# Side-chain replacements in a minibinder for the glucose-specific PTS IIA component

The target was the glucose-specific IIA component of the PTS system from Bacillaceae.

Target sequence: MFKSLFKKENKSITITAPFNGKAVSIEEVPDQVFSEKMMGDGMAIIPSDGSLVSPIDGEVVDVFPTKHAITLRSKEGAEILIHMGLETVNLKGEGFDIGITGGDKIRKGDSLAKFDIEKVKELGYQVITPIVLLNGDDFDIQQRMSNEKTVNHKDVIMEIRKKA

Starting binder sequence: MSKREKEELAERAKEVLLERLEEAGVEDEEAREEIKEKIEEAYEALAEGNNNLFHIKAEEAYALKSLQ

The predicted pose of the binder on its target:
């Protein structure tokens, strides 16, 4: 009939590991806001070193004033929160060296920040880093890496697709 | 998510954040009221599907808790 819809081919968006470390399921994060997916679905990384790089091609949306959290947007419009550590808003910027600002264009592998994981641990904070798809109404995670896998920044940890 | 599902998620999130306030043992009544205001703002953001604003408001509530 005249509702012959050309299905737009959904483009797969790959999310690479923004830290070297161990990829874990979001349900393993010891913080209910993340583990119960209140902000959205995702994964987490337990970083082995503090070099944070972009997991996507796109732009920086925002850096939280205390520098522990960064929101990115891919070229396709997927919005990704990277939250370095847990309760780390309370460090008031200590332990974070941010090299980007809102509006900056980014490509996979571009340096975003240095996260001083040794200092943060010494201060009594966990360094596990949730990576959350914020706009689950518009995008869906199609595949994700197996829990407890060792990764580097070239490894794909999630594949995301725009919803029809 | 449907509007109903977003509202249900927001109610659970508010419950979790209020439980954290009680576990933190914040005794100052003005501080408690400020934290509760941030929790209510977080609730409203999540009910509207604004997950980034929920993040911001929940973080602000946590920051106020830590000053106690």

All structures and outcomes here are predictions drawn from computer models of the interface, and none was measured.

## E59M

The first mutant changed Glu59 in the binder's third helix, which lay against target Phe64 and hydrogen-bonded to target His68 and His83. Methionine came out level in the prediction, so the starting design remained the parent sequence. The new side chain touched target Phe64, His68 and Val89, and this packing may have offset the lost hydrogen bonds.

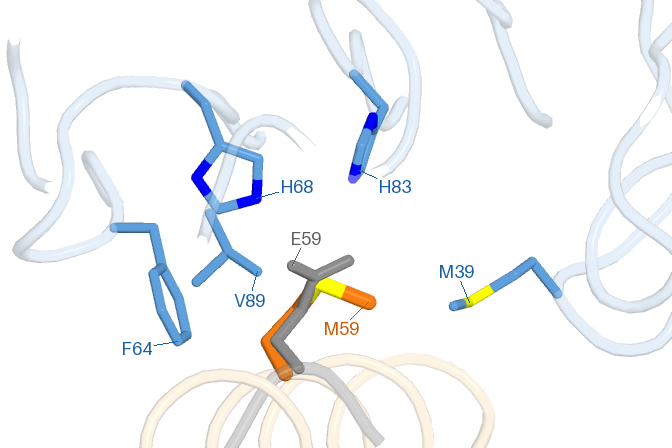
E59M is shown with the old side chain in gray, the new one in orange, and target residues including Phe64, His68 and Val89 in blue. Throughout, dashed lines are the polar contacts of just the one model drawn; the text counts only contacts that most of the models share.

## L9A

Leu9, in the binder's first helix, rested on target Met38. Its replacement with alanine was computed to be strongly unfavorable, and no reliable pose emerged. A lone methyl group was probably too short to cover the methionine's nonpolar side chain.

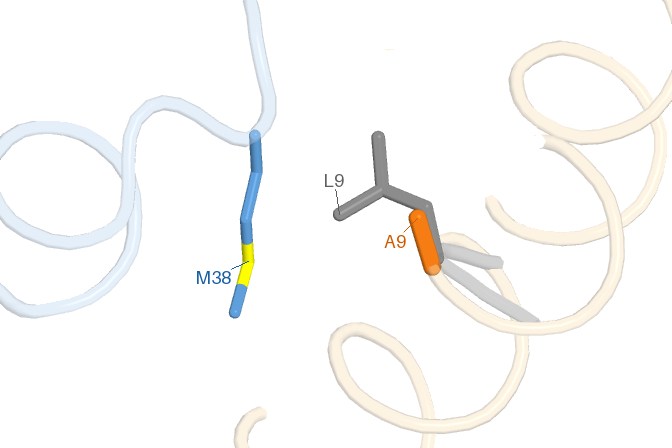
L9A is overlaid on the parent's pose beside target Met38.

## V16Q and E59M

This mutant paired E59M with a change at binder Val16, a first-helix residue touching target Gln32 and Met38. It came out far behind in the prediction and lacked a dependable pose. Since E59M alone had been neutral, suspicion fell on V16Q, which put a longer, polar group into a snug contact.

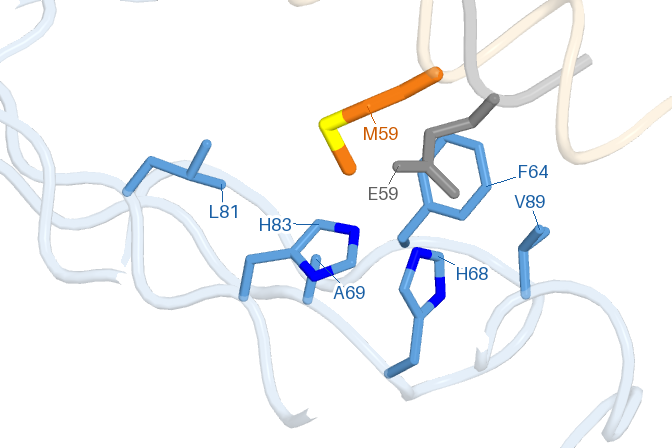
E59M appears among target Phe64, His68, His83 and Val89.

## L9M and R20S

In the first helix, binder Leu9 met target Met38, while binder Arg20 formed a salt bridge with target Asp31. Replacing both was computed to be favorable, and the mutant became the parent sequence. Met9 kept the Met38 contact, whereas Ser20 had no lasting partner. Flexible methionine may have fitted its neighbor better, though neither replacement was tested alone.

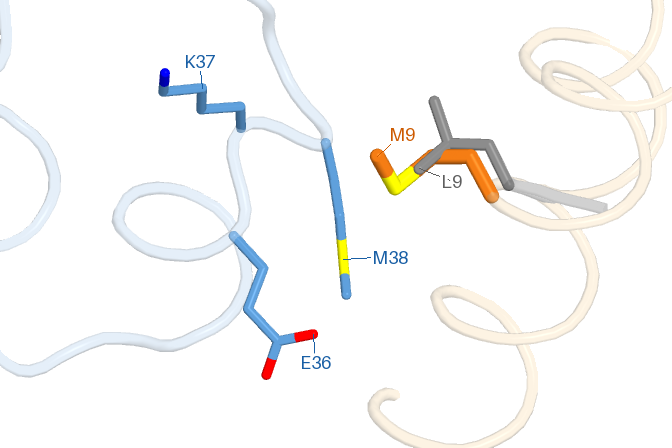
L9M is shown near target Glu36, Lys37 and Met38.

## I56T and L67M

Both positions lay in the binder's third helix, where Ile56 leaned on target Phe64 and Leu67 grazed target Lys92. The prediction put this mutant far behind. The binder shifted, leaving Thr56 only brushing Phe64 and Met67 brushing target Asn90, while binder Arg12 and Leu46 lost hold of target Met38. Reduced nonpolar contact was a plausible cause, but the two replacements could not be separated.

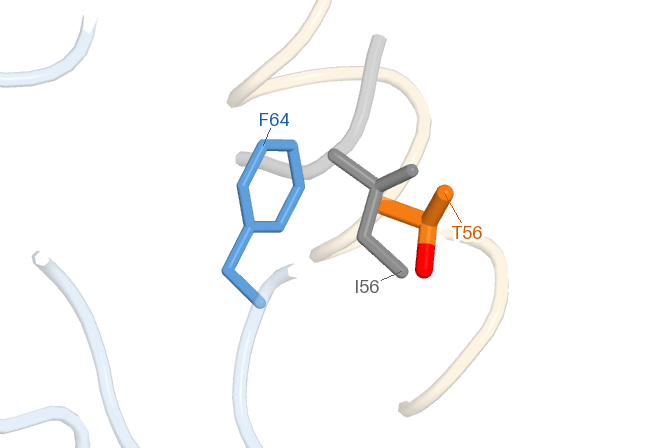
I56T is shown beside target Phe64.

## K6N and M9V

Binder Lys6, in the first helix, made a salt bridge with target Asp137, and nearby Met9 covered target Met38. Changing them together was computed to be highly unfavorable. Asn6 found no steady partner, Val9 scarcely reached Met38, and binder Arg12 and Leu46 lost their packing there too. As with L9A, a short side chain at position 9 seemed a poor fit, although K6N might have contributed.

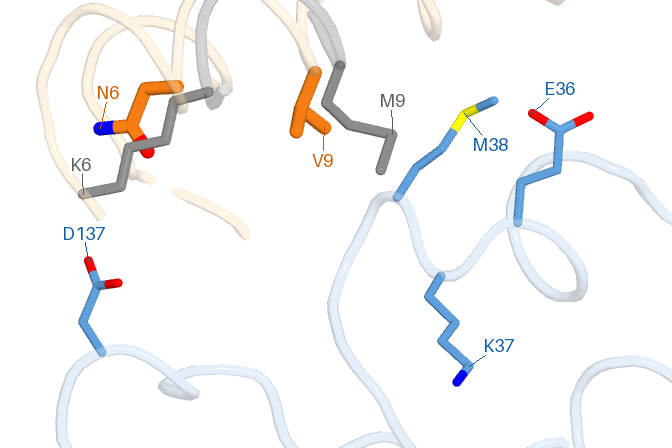
M9V and K6N appear with target Glu36, Lys37, Met38 and Asp137.

## R12E and F54N

Binder Arg12, in the first helix, paired with target Glu36 and touched Met38. Binder Phe54, in the third, nestled against target Val33, Met38 and Met39. The double replacement fell far behind in the prediction, with no trustworthy pose. Either change could have been responsible, since one would put a negative charge near Glu36 and the other removed an aromatic ring from a hydrophobic patch.

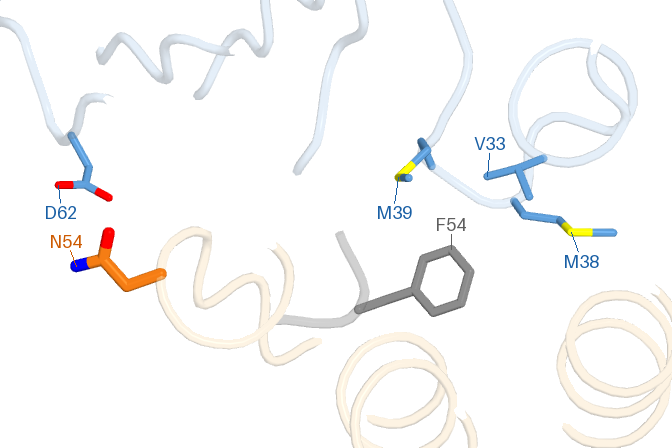
F54N is overlaid on the parent's pose near target Val33, Met38 and Met39.

## A13E and N52I

Ala13 in the binder's first helix sat against target Met38, and Asn52 in its third touched target Leu134. This pair of replacements was computed to be very unfavorable, and the binder could not be placed with confidence. Crowding a charged glutamate against Met38 might explain that, as might losing the polar amide at position 52.

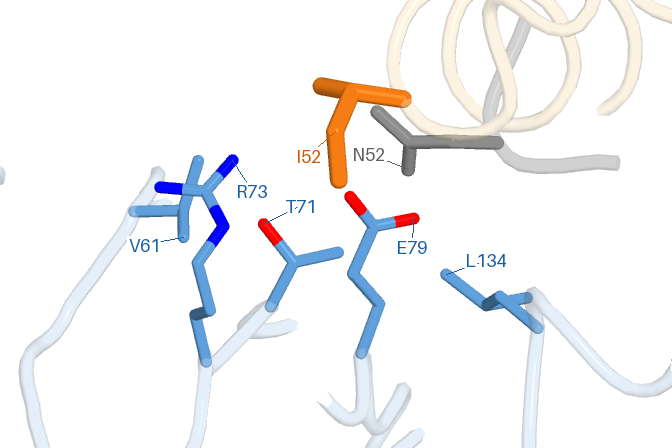
N52I is shown with target Val61, Thr71 and Leu134.

## L46V

Leu46 reached target Met38 from the binder's second helix. With valine there, the mutant came out behind in the prediction. Valine was still hydrophobic but only skimmed the methionine, suggesting that side-chain length mattered along with chemistry.

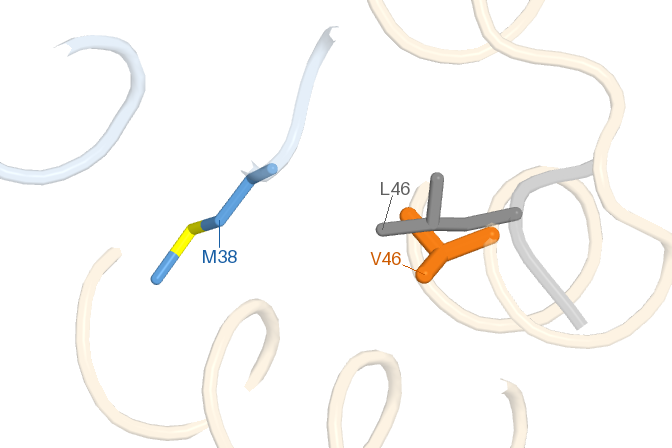
L46V appears next to target Met38.

## A63Y

Ala63, in the binder's third helix, made only glancing contact with target Val89. Tyrosine came out ahead in the prediction and joined the parent sequence. Its ring lay against target Thr66, Val89 and Lys92. Covering this surface apparently outweighed losing binder Ile56's contact with target Phe64 and binder Ser66's hydrogen bond to target Asn90.

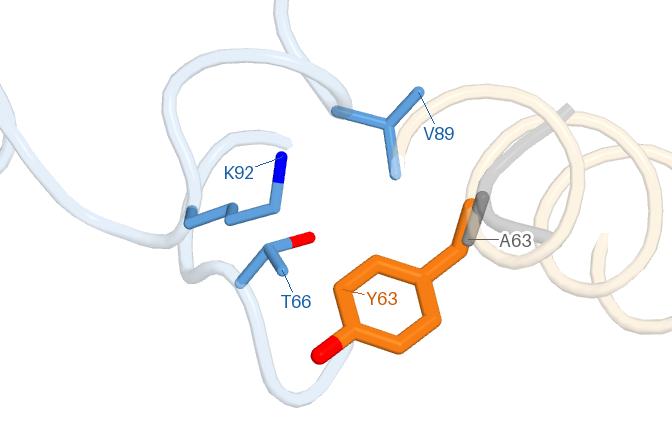
A63Y is shown among target Thr66, Val89 and Lys92.

## N52R and Y62A

In the third helix, binder Asn52 hydrogen-bonded to target Thr71 and touched Leu134, while binder Tyr62 brushed target Val33, Val89 and Asn90. The replacements were computed to be favorable together, and both were carried forward.

Arg52 stretched along target Val61 and Leu134, despite the nearby positive charge of target Arg73. Ala62 made little contact, and binder Ser66 gained a backbone hydrogen bond to target Lys92. Arginine's long nonpolar stem may have helped, or removing an underused ring may have let the helix settle.

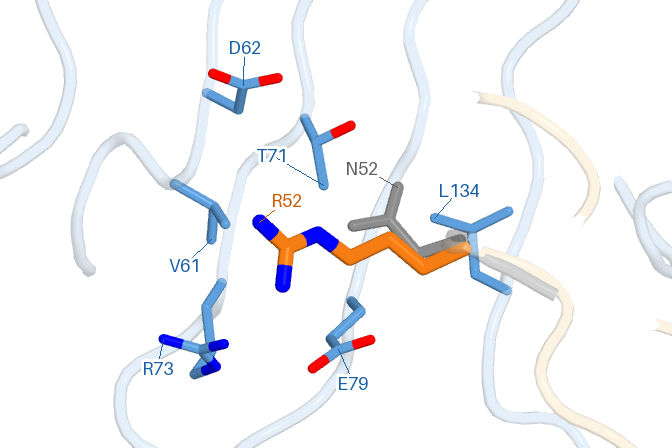
N52R appears with target Val61, Thr71, Arg73 and Leu134.

## K6T

Binder Lys6 still formed its salt bridge with target Asp137. Threonine made no appreciable difference in the prediction and was not kept. It had no stable target contact, so the bridge appeared dispensable, pointing to M9V as the likelier problem in the earlier K6N and M9V mutant.

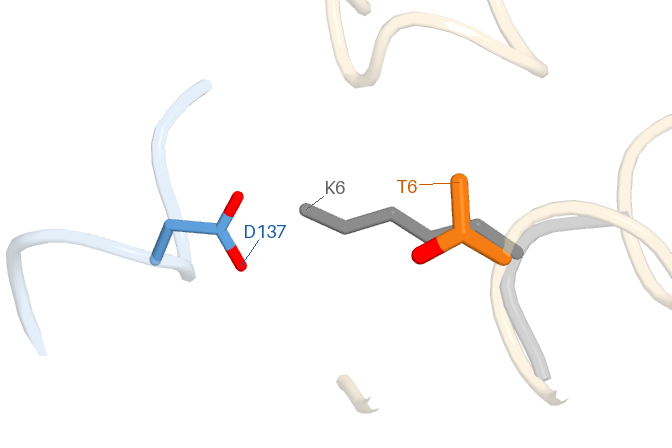
K6T is shown near target Asp137.

## R12K and Y63V

Binder Arg12 engaged target Glu36 and Met38, and binder Tyr63 covered target Thr66, Val89 and Lys92. The mutant roughly tied with the parent sequence in the prediction and was set aside. Lys12 preserved both the salt bridge and the packing, while Val63 met target Phe64 instead. That alternative nonpolar contact may have compensated for the missing ring.

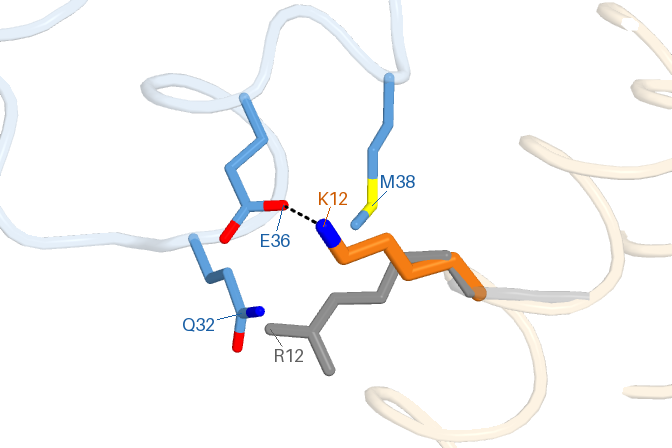
R12K appears beside target Gln32, Glu36 and Met38.

## K6I and R52D

These replacements removed binder Lys6, the partner of target Asp137, and binder Arg52, which lay along target Val61 and Leu134. The result was computed to be strongly unfavorable. The binder adopted a different pose, with Ile6 on target Val33 and Asp52 making no lasting contact. Aspartate might have seemed a match for target Arg73, but it lacked arginine's reach. The rearrangement made the cause hard to assign.

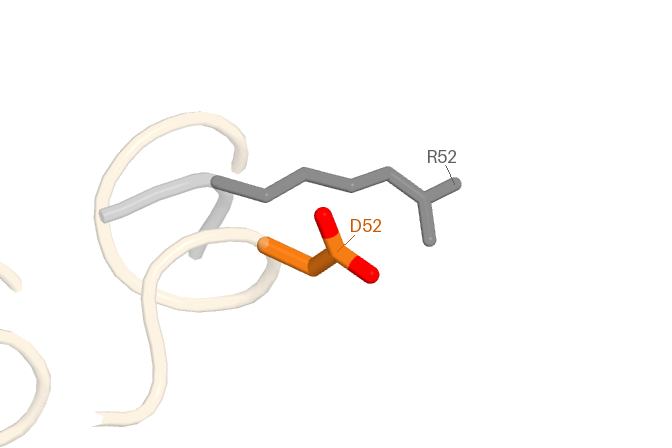
R52D is shown with the parent binder overlaid on the new pose.

## R52K and E59Y

Binder Arg52 touched target Val61 and Leu134, while binder Glu59 rested on target Phe64 and hydrogen-bonded to His68 and His83. This mutant came out behind in the prediction. Lys52 gained a salt bridge with target Glu79, and Tyr59 hydrogen-bonded to target Thr66 and added packing. However, the histidine bonds disappeared, as did binder Asn51's contacts with target Leu134, and these losses may have outweighed the gains.

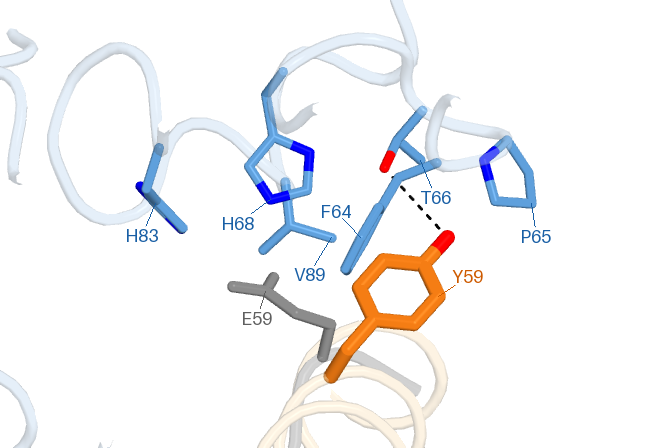
E59Y appears among target Phe64, Thr66, His68 and His83.

## L17K

Leu17, in the binder's first helix, only grazed target Val33. Lysine at this position was computed to be unfavorable. It found no steady partner, binder Arg12 and Ala13 lost contact with target Met38, and the salt bridge to target Glu36 broke. The leucine may have served mainly to position its helix.

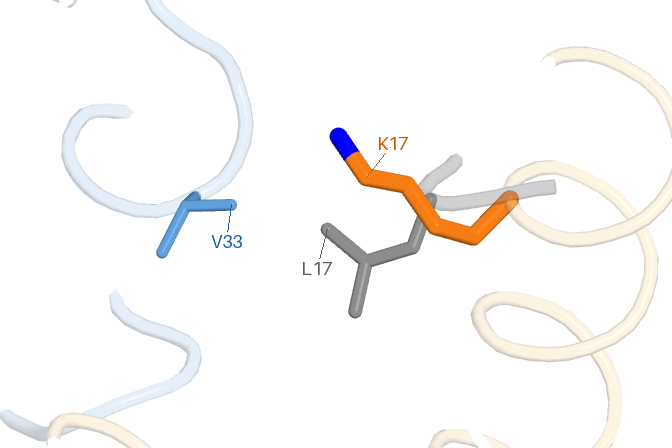
L17K is shown near target Val33.

## Y63F

This replacement removed the hydroxyl from binder Tyr63, the residue lying against target Thr66, Val89 and Lys92. The prediction was essentially unchanged, and the parent sequence kept tyrosine. Phenylalanine still met Thr66 and Val89, suggesting that nonpolar bulk mattered more than the hydroxyl.

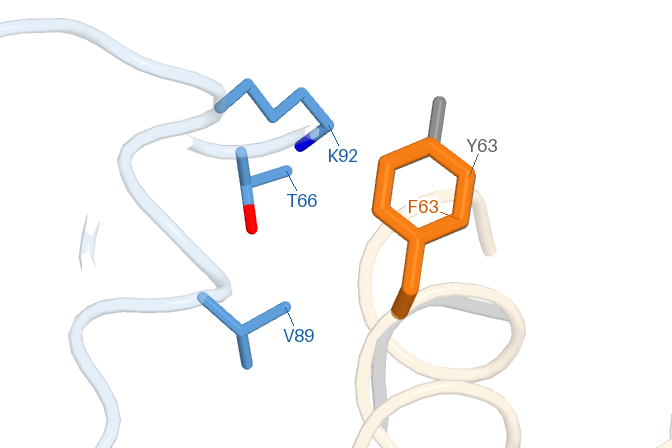
Y63F appears with target Thr66, Val89 and Lys92.

## A13W and N51F

Binder Ala13 touched target Met38, and binder Asn51, in the third helix, hydrogen-bonded to the backbone of target Met39 and Leu134. With aromatic rings at both positions, the mutant came out far behind in the prediction. Both rings contacted Met38, but Phe51 could not make those backbone bonds. Binder Val16 also lost its packing, and binder Phe54 left target Val33, as though the added bulk had pushed them away.

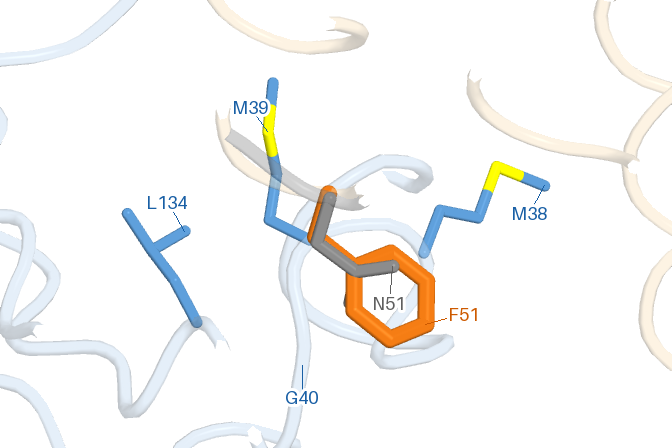
N51F is shown with target Met38, Met39, Gly40 and Leu134.

## The final sequence and what the predictions favor

The best design overall was the N52R and Y62A mutant, which also carried L9M, R20S and A63Y. It came out far ahead of the start in the prediction, with a confidently modeled interface.

Final binder sequence: MSKREKEEMAERAKEVLLESLEEAGVEDEEAREEIKEKIEEAYEALAEGNNRLFHIKAEEAAYLKSLQ

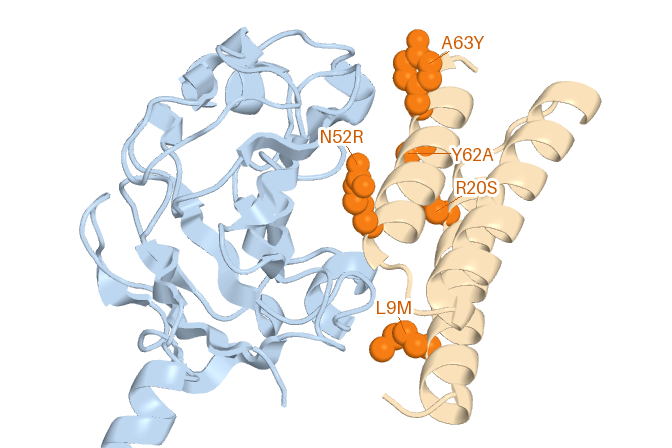
The final complex is shown with the target in pale blue, the binder in pale orange and the side chains that differ from the start as orange spheres.

Above all, the predictions favored a close nonpolar fit around target Met38 and Met39. On the binder, that meant a long side chain such as methionine at position 9, leucine at 46, small Ala13, compact Val16 and aromatic Phe54, with the unvaried His55 alongside. The evidence for positions 13, 16 and 54 came only from double replacements.

Among polar contacts, the favored designs kept binder Asn51 bonded to the target backbone and a positive side chain at 12 facing target Glu36. The salt bridge from binder Lys6 appeared optional. Along the binder's third helix, glutamate and methionine served about equally at 59, and either tyrosine or phenylalanine suited 63, where valine was also tolerated alongside R12K. Arginine at 52 was favored in combination with alanine at 62.

The predictions argued against shortening binder residues 9 or 46 and against lysine at 17. Less directly, they disfavored charge or bulk at 13, polar replacements at 16, 54 or 56, and acidic residues at 12 or 52. Added bulk fared best where it reached underused target surface, and poorly in mutants that gave up Asn51's backbone hydrogen bond to target Leu134.